Biochemist: The target is a winged helix-turn-helix domain-containing protein from Betaproteobacteria: MNRDAQLAAIMKAIPGNESVAQRARLVTALQKLGPITTLEARRHLDVLMPAARIHELRHGQGMNILTHRLLRETEAGNLHSVGVYALHPGKWRGA

The starting binder is a nanobody: DVQLQASGGGSVQAGGSLRLSCVASQNISSFDPMGWYRQVPGSQRERVALIAFVLKIYAGSVEGRFTISRDNAKNSIYLQMNNLKPEDSAVYYCRALVDRIYWGQGTQVTVSS

Backbone model:
């Protein structure tokens, strides 16, 4: 099963524009698929402001979600930084 | 394949309560969203309640009256339905997202005025 199909299944299963629906899609993806890029969150999970939803998961649910940066080469040959969210064990310690 | 068994439906007068249960045939992790949907003849199924990890989503028409809960040890979810109204009458279906979407058979809820 490819990753795009798994993301689409989550979107189909948990539709809606409410912040709680967006958070439910994000938490499901993080737990089932591992790290999720900010682009995947916007494009495939219909989460327009991923940082806001991640803030809510961290502070409302205590989820230890870390933000990482990865370098990716574009088709034009340039390096661009891509944000990635990853769920880790334990509780969120930042305030 | 996952099989879902829904139960707890029945007939009740308006203002009454019912508790629906859904048991999965194999262990369902807390990572697997589960929910309750309902359908009246001639309409599409509508989401009533969904639980994803500890996050709960309710249809506006049932918020404050219905509560979804999950007992991972019993491989089950529940729907506590309080202050039932005639418009809550429907066939209620359990659903899970595991590798794909699985549906249980429905259980009829009939609320008389």
């Amino acid at each position: 099963m490819n990753r795009d199909a798994q993301l689409a299944a989550i979107m189909k299963a948990i539709p809606g524009n409410e912040s709680v629906a967006q958070r439910a899609r994000l938490v499901t993806a993080l737990q089932k698929l591992g790290p999720i890029t900010t682009l995947e969150a916007r494009r495939h999970l219909d989460v327009l402001m991923p940082a806001a939803r991640i803030h809510e998961l961290r502070h409302g649910q205590g989820m230890n979600i870390l933000t990482h940066r990865l370098l990716r080469e574009t088709e034009a040959g340039n390096l661009h930084s891509v944000g990635v969210y990853a769920l880790h064990p334990g509780k969120w310690r930042g305030a | 394949d996952v099989q879902l068994q829904a139960s707890g439906g029945g007939s009740v007068q308006a203002g009454g309560s019912l508790r629906l249960s859904c048991v999965a045939s194999q262990n369902i992790s807390s990572f697997d969203p589960m929910g309750w949907y309902r359908q009246v003849p001639g309409s599409q199924r509508e989401r009533v309640a969904l639980i994803a990890f500890v996050l709960k989503i309710y249809a506006g028409s049932v918020e404050g009256r219905f509560t979804i809960s999950r007992d991972n040890a019993k491989n089950s979810i529940y729907l506590q339905m309080n202050n039932l109204k005639p418009e809550d009458s429907a066939v209620y279906y359990c659903r899970a997202l595991v590798d794909r979407i699985y549906w249980g058979q429905g259980t009829q809820v009939t609320v008389s005025s």

Where do they meet?

Structural biologist: On a largely helical surface. Target I10, A13, I14, A24 and V27 offer nonpolar side chains, the loop around P15 offers backbone for hydrogen bonding, and K32 supplies a positive charge. The nanobody, numbered sequentially rather than by an antibody scheme, uses all three CDRs and some framework. All the structures and binding effects we discuss are computed, not measured.

Biochemist: Binder P33, in CDR1, rests against target I14 and T28. Tell me plainly whether P33L helps or harms binding.

Structural biologist: It harms predicted binding badly. The mutant has no reliable placement on the target. Leucine may be too bulky here, or the loop may need proline's rigid backbone.

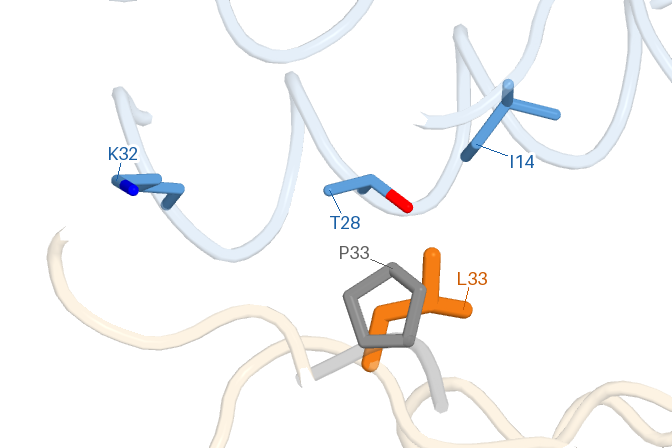
P33L beside target I14, T28 and K32, with the old side chain gray, the new one orange and target residues blue. Each close-up shows one of several predicted models, with close polar atoms joined by dashes; the description keeps to bonds found in a majority of the models.

Biochemist: Binder L50, in CDR2, also touches target I14. Is L50Y predicted to be the better binder?

Structural biologist: No, it is predicted to be far worse, and no convincing complex emerges. Tyrosine's large ring probably does not fit beside target I14.

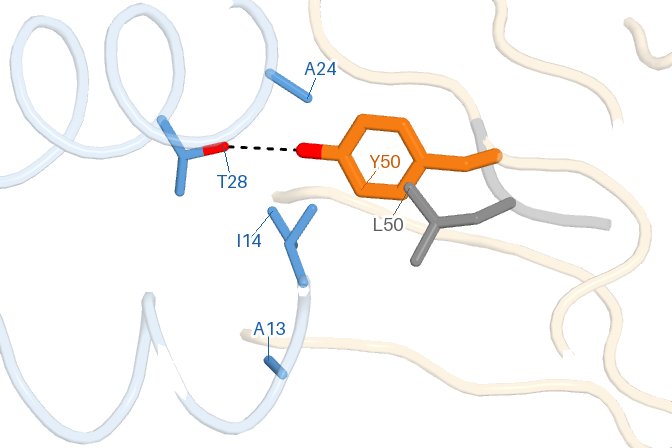
L50Y with target A13, I14, A24 and T28.

Biochemist: Suppose we pair L50Y with L97E, in CDR3, where the leucine contacts target I10 and A13. Does that bring about stronger binding than the starting design has?

Structural biologist: No, predicted binding weakens greatly, and the binding geometry is again uncertain. Glutamate would put a charge against nonpolar side chains, but L50Y is already very damaging alone, so we cannot tell what L97E contributes.

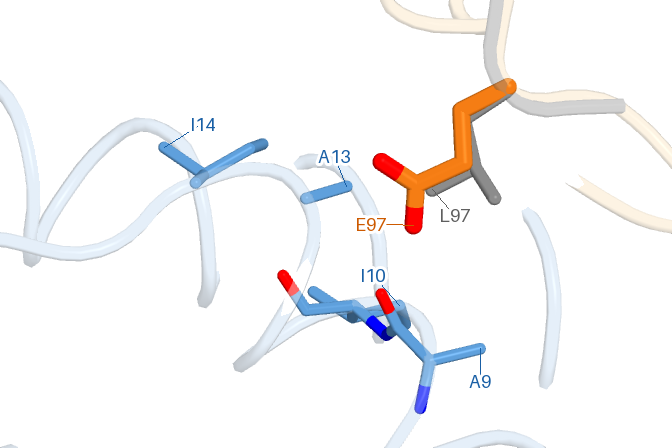
L97E, with the mutant laid onto the earlier design's pose, near target A9, I10, A13 and I14.

Biochemist: Binder I101, in CDR3, lies against target A13. If we make I101L, do we lose affinity?

Structural biologist: No, we are predicted to gain it, and this mutant becomes the current lead. The leucine only grazes target A13, so the contacts do not explain the gain. Moving the side chain's branch away from the backbone may suit the loop better.

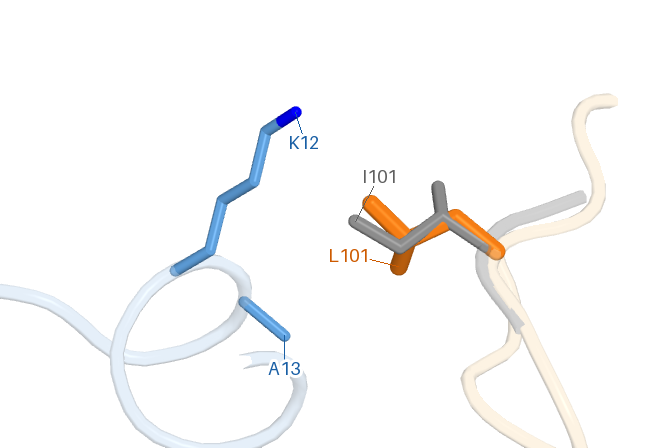
I101L beside target K12 and A13.

Biochemist: Binder R95, also in CDR3, leans on target A13 and hydrogen-bonds to its backbone. In the model, does R95K tighten or loosen the complex?

Structural biologist: Neither; modelled binding is about the same, so arginine stays. Lysine keeps the hydrogen bond without the packing, while binder L97 gains contact with target A9, and binder L101 with target K12. Either positive side chain seems able to serve as the donor.

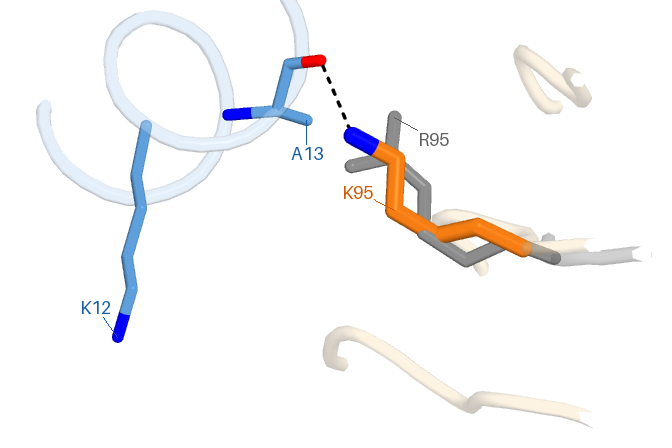
R95K beside target K12 and A13.

Biochemist: Back to binder L101, which just brushes target A13. How does L101F fare against the current lead?

Structural biologist: It fares worse in the prediction. The ring lies against target K12 and A13, and new contacts appear elsewhere, but CDR1 shifts its hold. Binder D32 trades its salt bridge to target K32 for a backbone hydrogen bond, binder F31 leaves target Q31, and binder P33 exchanges target T28 for A13. Accommodating the ring may cost more than its packing returns.

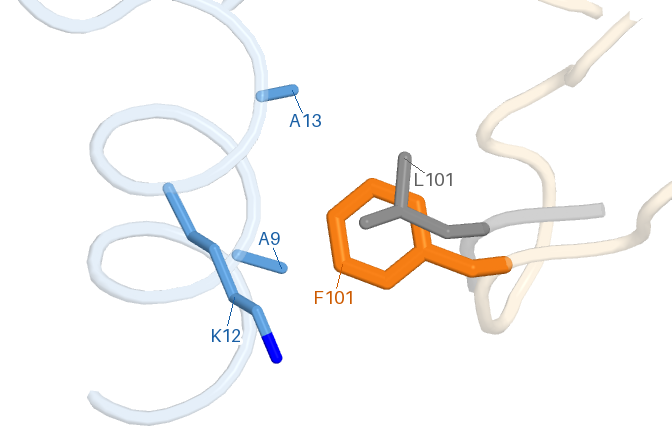
L101F with target A9, K12 and A13.

Biochemist: P33A puts a small residue where the binder's proline meets target I14 and T28. Does it help or harm?

Structural biologist: It does severe harm to predicted binding, and the nanobody cannot be placed with confidence. Since both alanine and leucine do badly, bulk alone is an unlikely explanation. Proline's particular shape or backbone restraint probably matters.

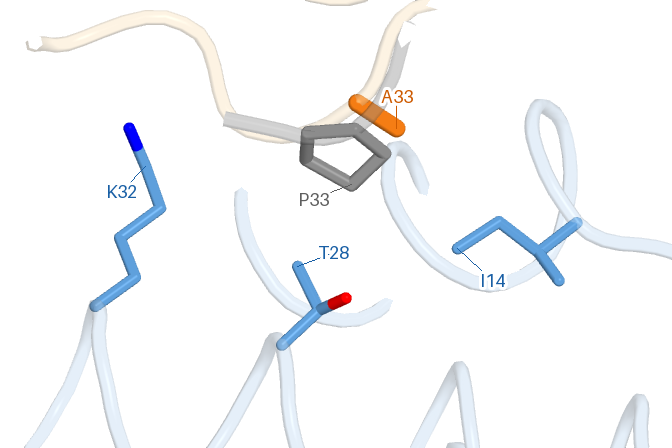
P33A with target I14, T28 and K32.

Biochemist: In the current lead, F53 of CDR2 contacts target V27, Q31 and M63. Is F53Y predicted to bind better?

Structural biologist: No, it is predicted to be comparable, and phenylalanine stays. Tyrosine touches the same residues, suggesting that the ring does the work and the hydroxyl adds little.

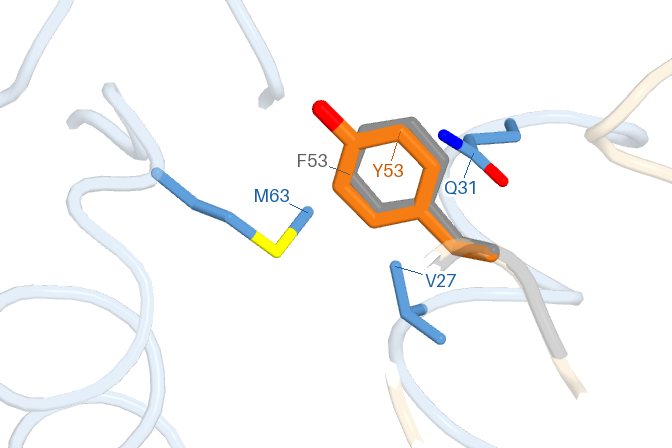
F53Y with target V27, Q31 and M63.

Biochemist: Does L50F, at the binder leucine next to target I14, bring about stronger binding than the current lead has?

Structural biologist: No, computed binding weakens sharply. Phenylalanine still reaches target I14, so that contact does not explain the drop. Taken with L50Y, it suggests that an aromatic ring fits poorly here, with or without a hydroxyl.

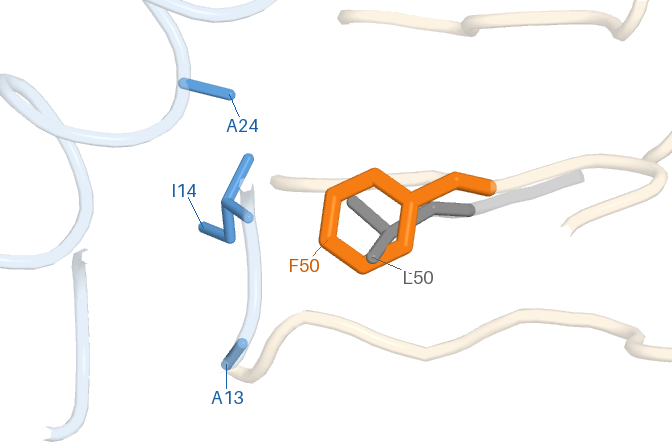
L50F with target A13, I14 and A24.

Biochemist: Binder D32, in CDR1, forms a salt bridge with target K32. If we make D32P, do we lose affinity?

Structural biologist: Yes, predicted affinity falls a long way. Proline makes no lasting contact with the target. Binder A52 and I57 also part from target A24 and A21, respectively, although binder V54 picks up target M63. Losing the charge pair is a likely cause, and proline may distort the loop too.

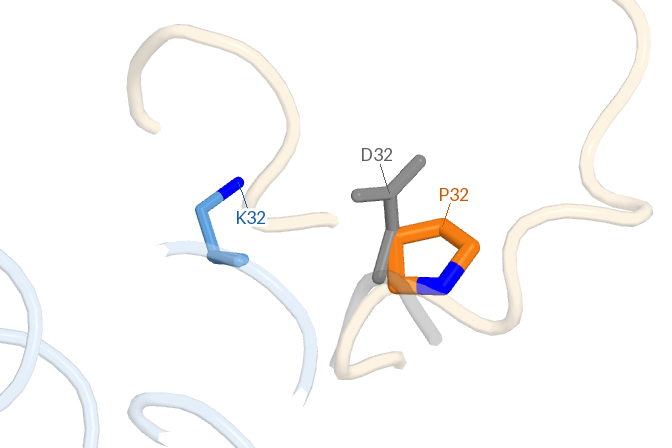
D32P beside target K32.

Biochemist: L50I puts an isomer in place of the binder leucine touching target I14. Does it tighten or loosen the modelled complex?

Structural biologist: It tightens the modelled complex, so the current lead now carries L50I and I101L. Isoleucine keeps the contact with target I14. Binder F31 gains target V27, binder L97 gains target A9, and binder R95 hydrogen-bonds to the backbone of target K12. Meanwhile, binder A52, F53 and V54 ease away from target A24, Q31 and Q61, respectively. My inference is that a side chain branched close to the backbone lets the nanobody seat itself more favorably, without a ring's bulk.

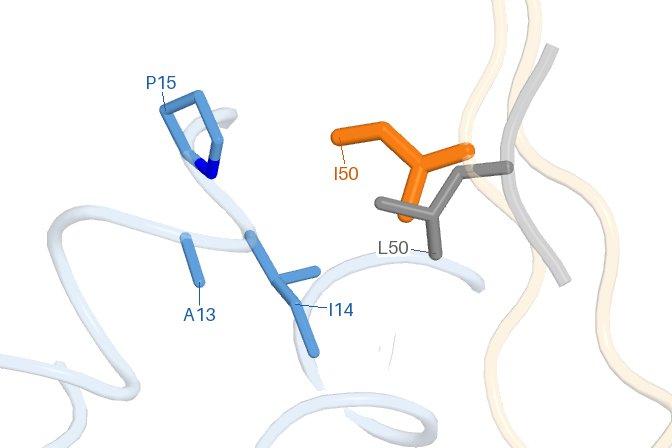
L50I with target A13, I14 and P15.

Biochemist: Binder L97 now sits among target A9, I10, A13 and K32. How does L97I fare against the current lead?

Structural biologist: Far worse, by prediction. Isoleucine retains only target A13, and binder L101 loses its packing against target K12 and A13. Leucine's shape apparently spans this patch in a way its isomer cannot, so the same swap has opposite effects at binder positions 50 and 97.

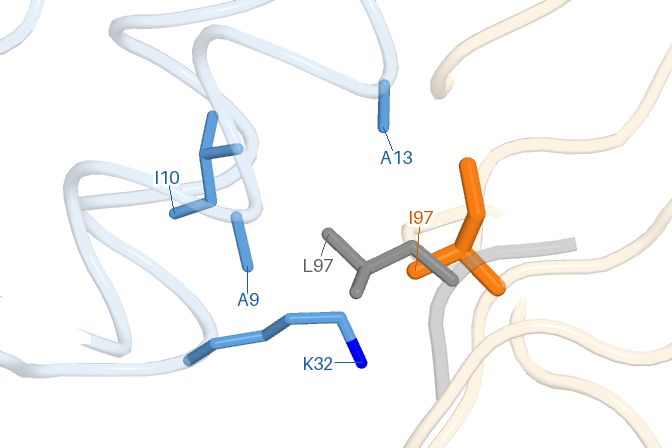
L97I with target A9, I10, A13 and K32.

Biochemist: What about P33K, at the binder proline against target I14 and T28? Plainly, does it help or harm?

Structural biologist: It harms predicted binding greatly, leaving no trustworthy bound arrangement. A charge beside target I14 may be unwelcome, but loss of the proline ring is what this change shares with leucine and alanine.

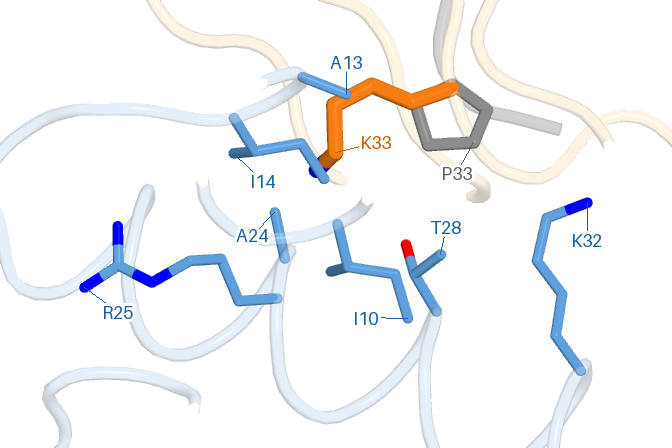
P33K, with the mutant laid onto the earlier design's pose, among target I10, A13, I14, A24, R25, T28 and K32.

Biochemist: Binder A52, in CDR2, only skims target I14, A24 and T28. Is A52L predicted to be the better binder?

Structural biologist: No, it is predicted to be much worse. Leucine does press against target A24, V27 and T28, but binder F53 loses target V27. The larger side chain may crowd out its aromatic neighbor, so light contact need not mean there is room to fill.

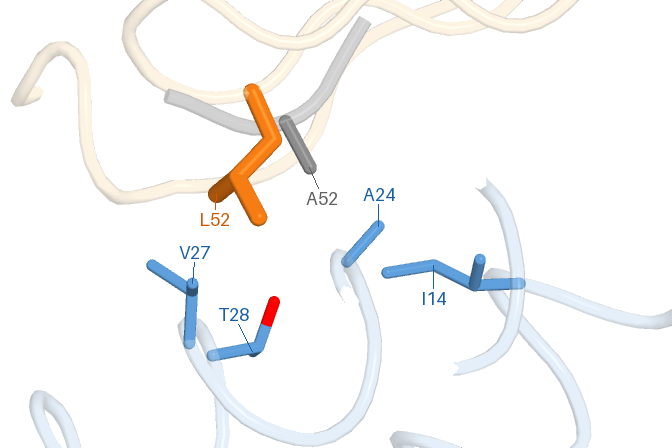
A52L with target I14, A24, V27 and T28.

Biochemist: Binder F31, in CDR1, touches target V27 and Q31, while binder F53 touches target V27 and M63. Do F31H and F53W together bring about stronger binding?

Structural biologist: Yes, stronger binding is predicted, and both changes join the current lead. Histidine keeps only target Q31, while tryptophan covers target V27 and M63 and extends to Q61. The broader ring may fill that surface better, and polar histidine may suit the glutamine. Neither change appears alone, so neither can take the credit.

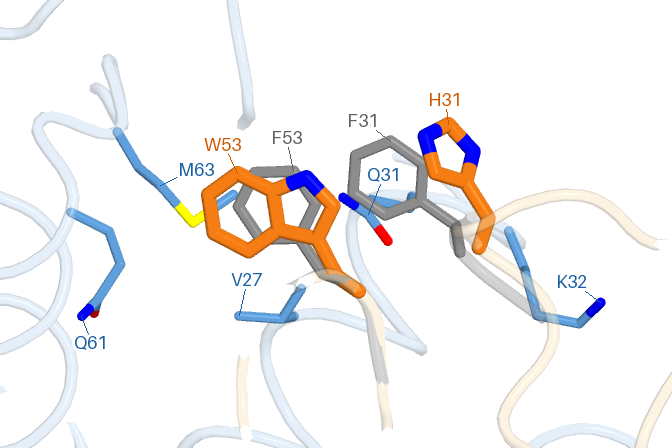
F53W and F31H with target V27, Q31, K32, Q61 and M63.

Biochemist: In this lead, binder R95 hydrogen-bonds to the backbone of target K12. If we make R95K here, do we lose affinity?

Structural biologist: No, predicted affinity is about the same, and the current lead keeps arginine. Lysine preserves that bond and also rests on target A13, again suggesting that either donor will do.

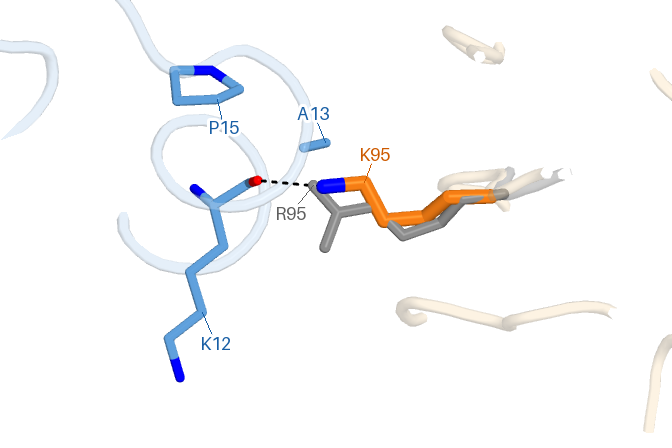
R95K with target K12, A13 and P15.

Biochemist: Which design comes out best overall?

Structural biologist: The one carrying F31H, L50I, F53W and I101L. It is predicted to bind far better than the start, with a confidently modelled interface. Its sequence is: DVQLQASGGGSVQAGGSLRLSCVASQNISSHDPMGWYRQVPGSQRERVAIIAWVLKIYAGSVEGRFTISRDNAKNSIYLQMNNLKPEDSAVYYCRALVDRLYWGQGTQVTVSS

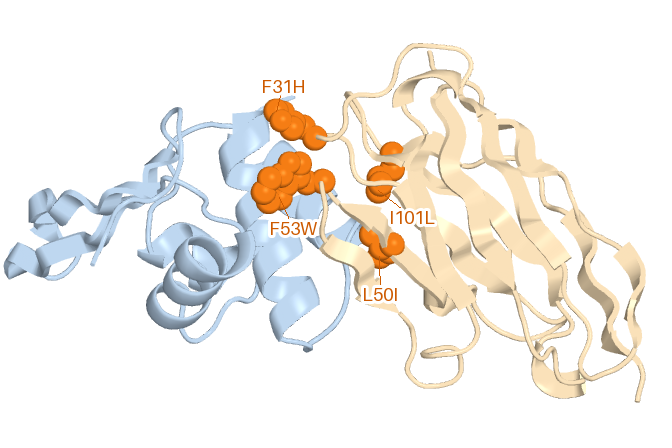
The whole final complex, with the target pale blue, the binder pale orange and the side chains that differ from the start as orange spheres.

Biochemist: So what does this target want from a binder?

Structural biologist: The predictions favor closely fitted nonpolar side chains around target A13 and I14: proline at binder position 33, isoleucine at 50, and leucine at 97 and 101. Over target V27 and M63, they favor an aromatic ring at binder position 53, best as tryptophan paired with histidine at 31, with a small alanine at 52.

For polar contacts, they favor aspartate at binder position 32, opposite target K32, and arginine or lysine at binder position 95 to reach the target's backbone. In the final model, binder Y37 and R47 also hydrogen-bond to that backbone, binder R47 pairs with target E18, binder V98 bonds through its own backbone to target K32, and binder L55 and I57 cover the target helix from V20 to A24. No mutant probes those positions.

The predictions argue against replacing binder P33, putting proline at 32, placing aromatic rings at 50 or 101, or enlarging 52 to leucine. They also disfavor isoleucine at 97, since on this surface a side chain's shape appears to matter even when its size and chemistry stay the same.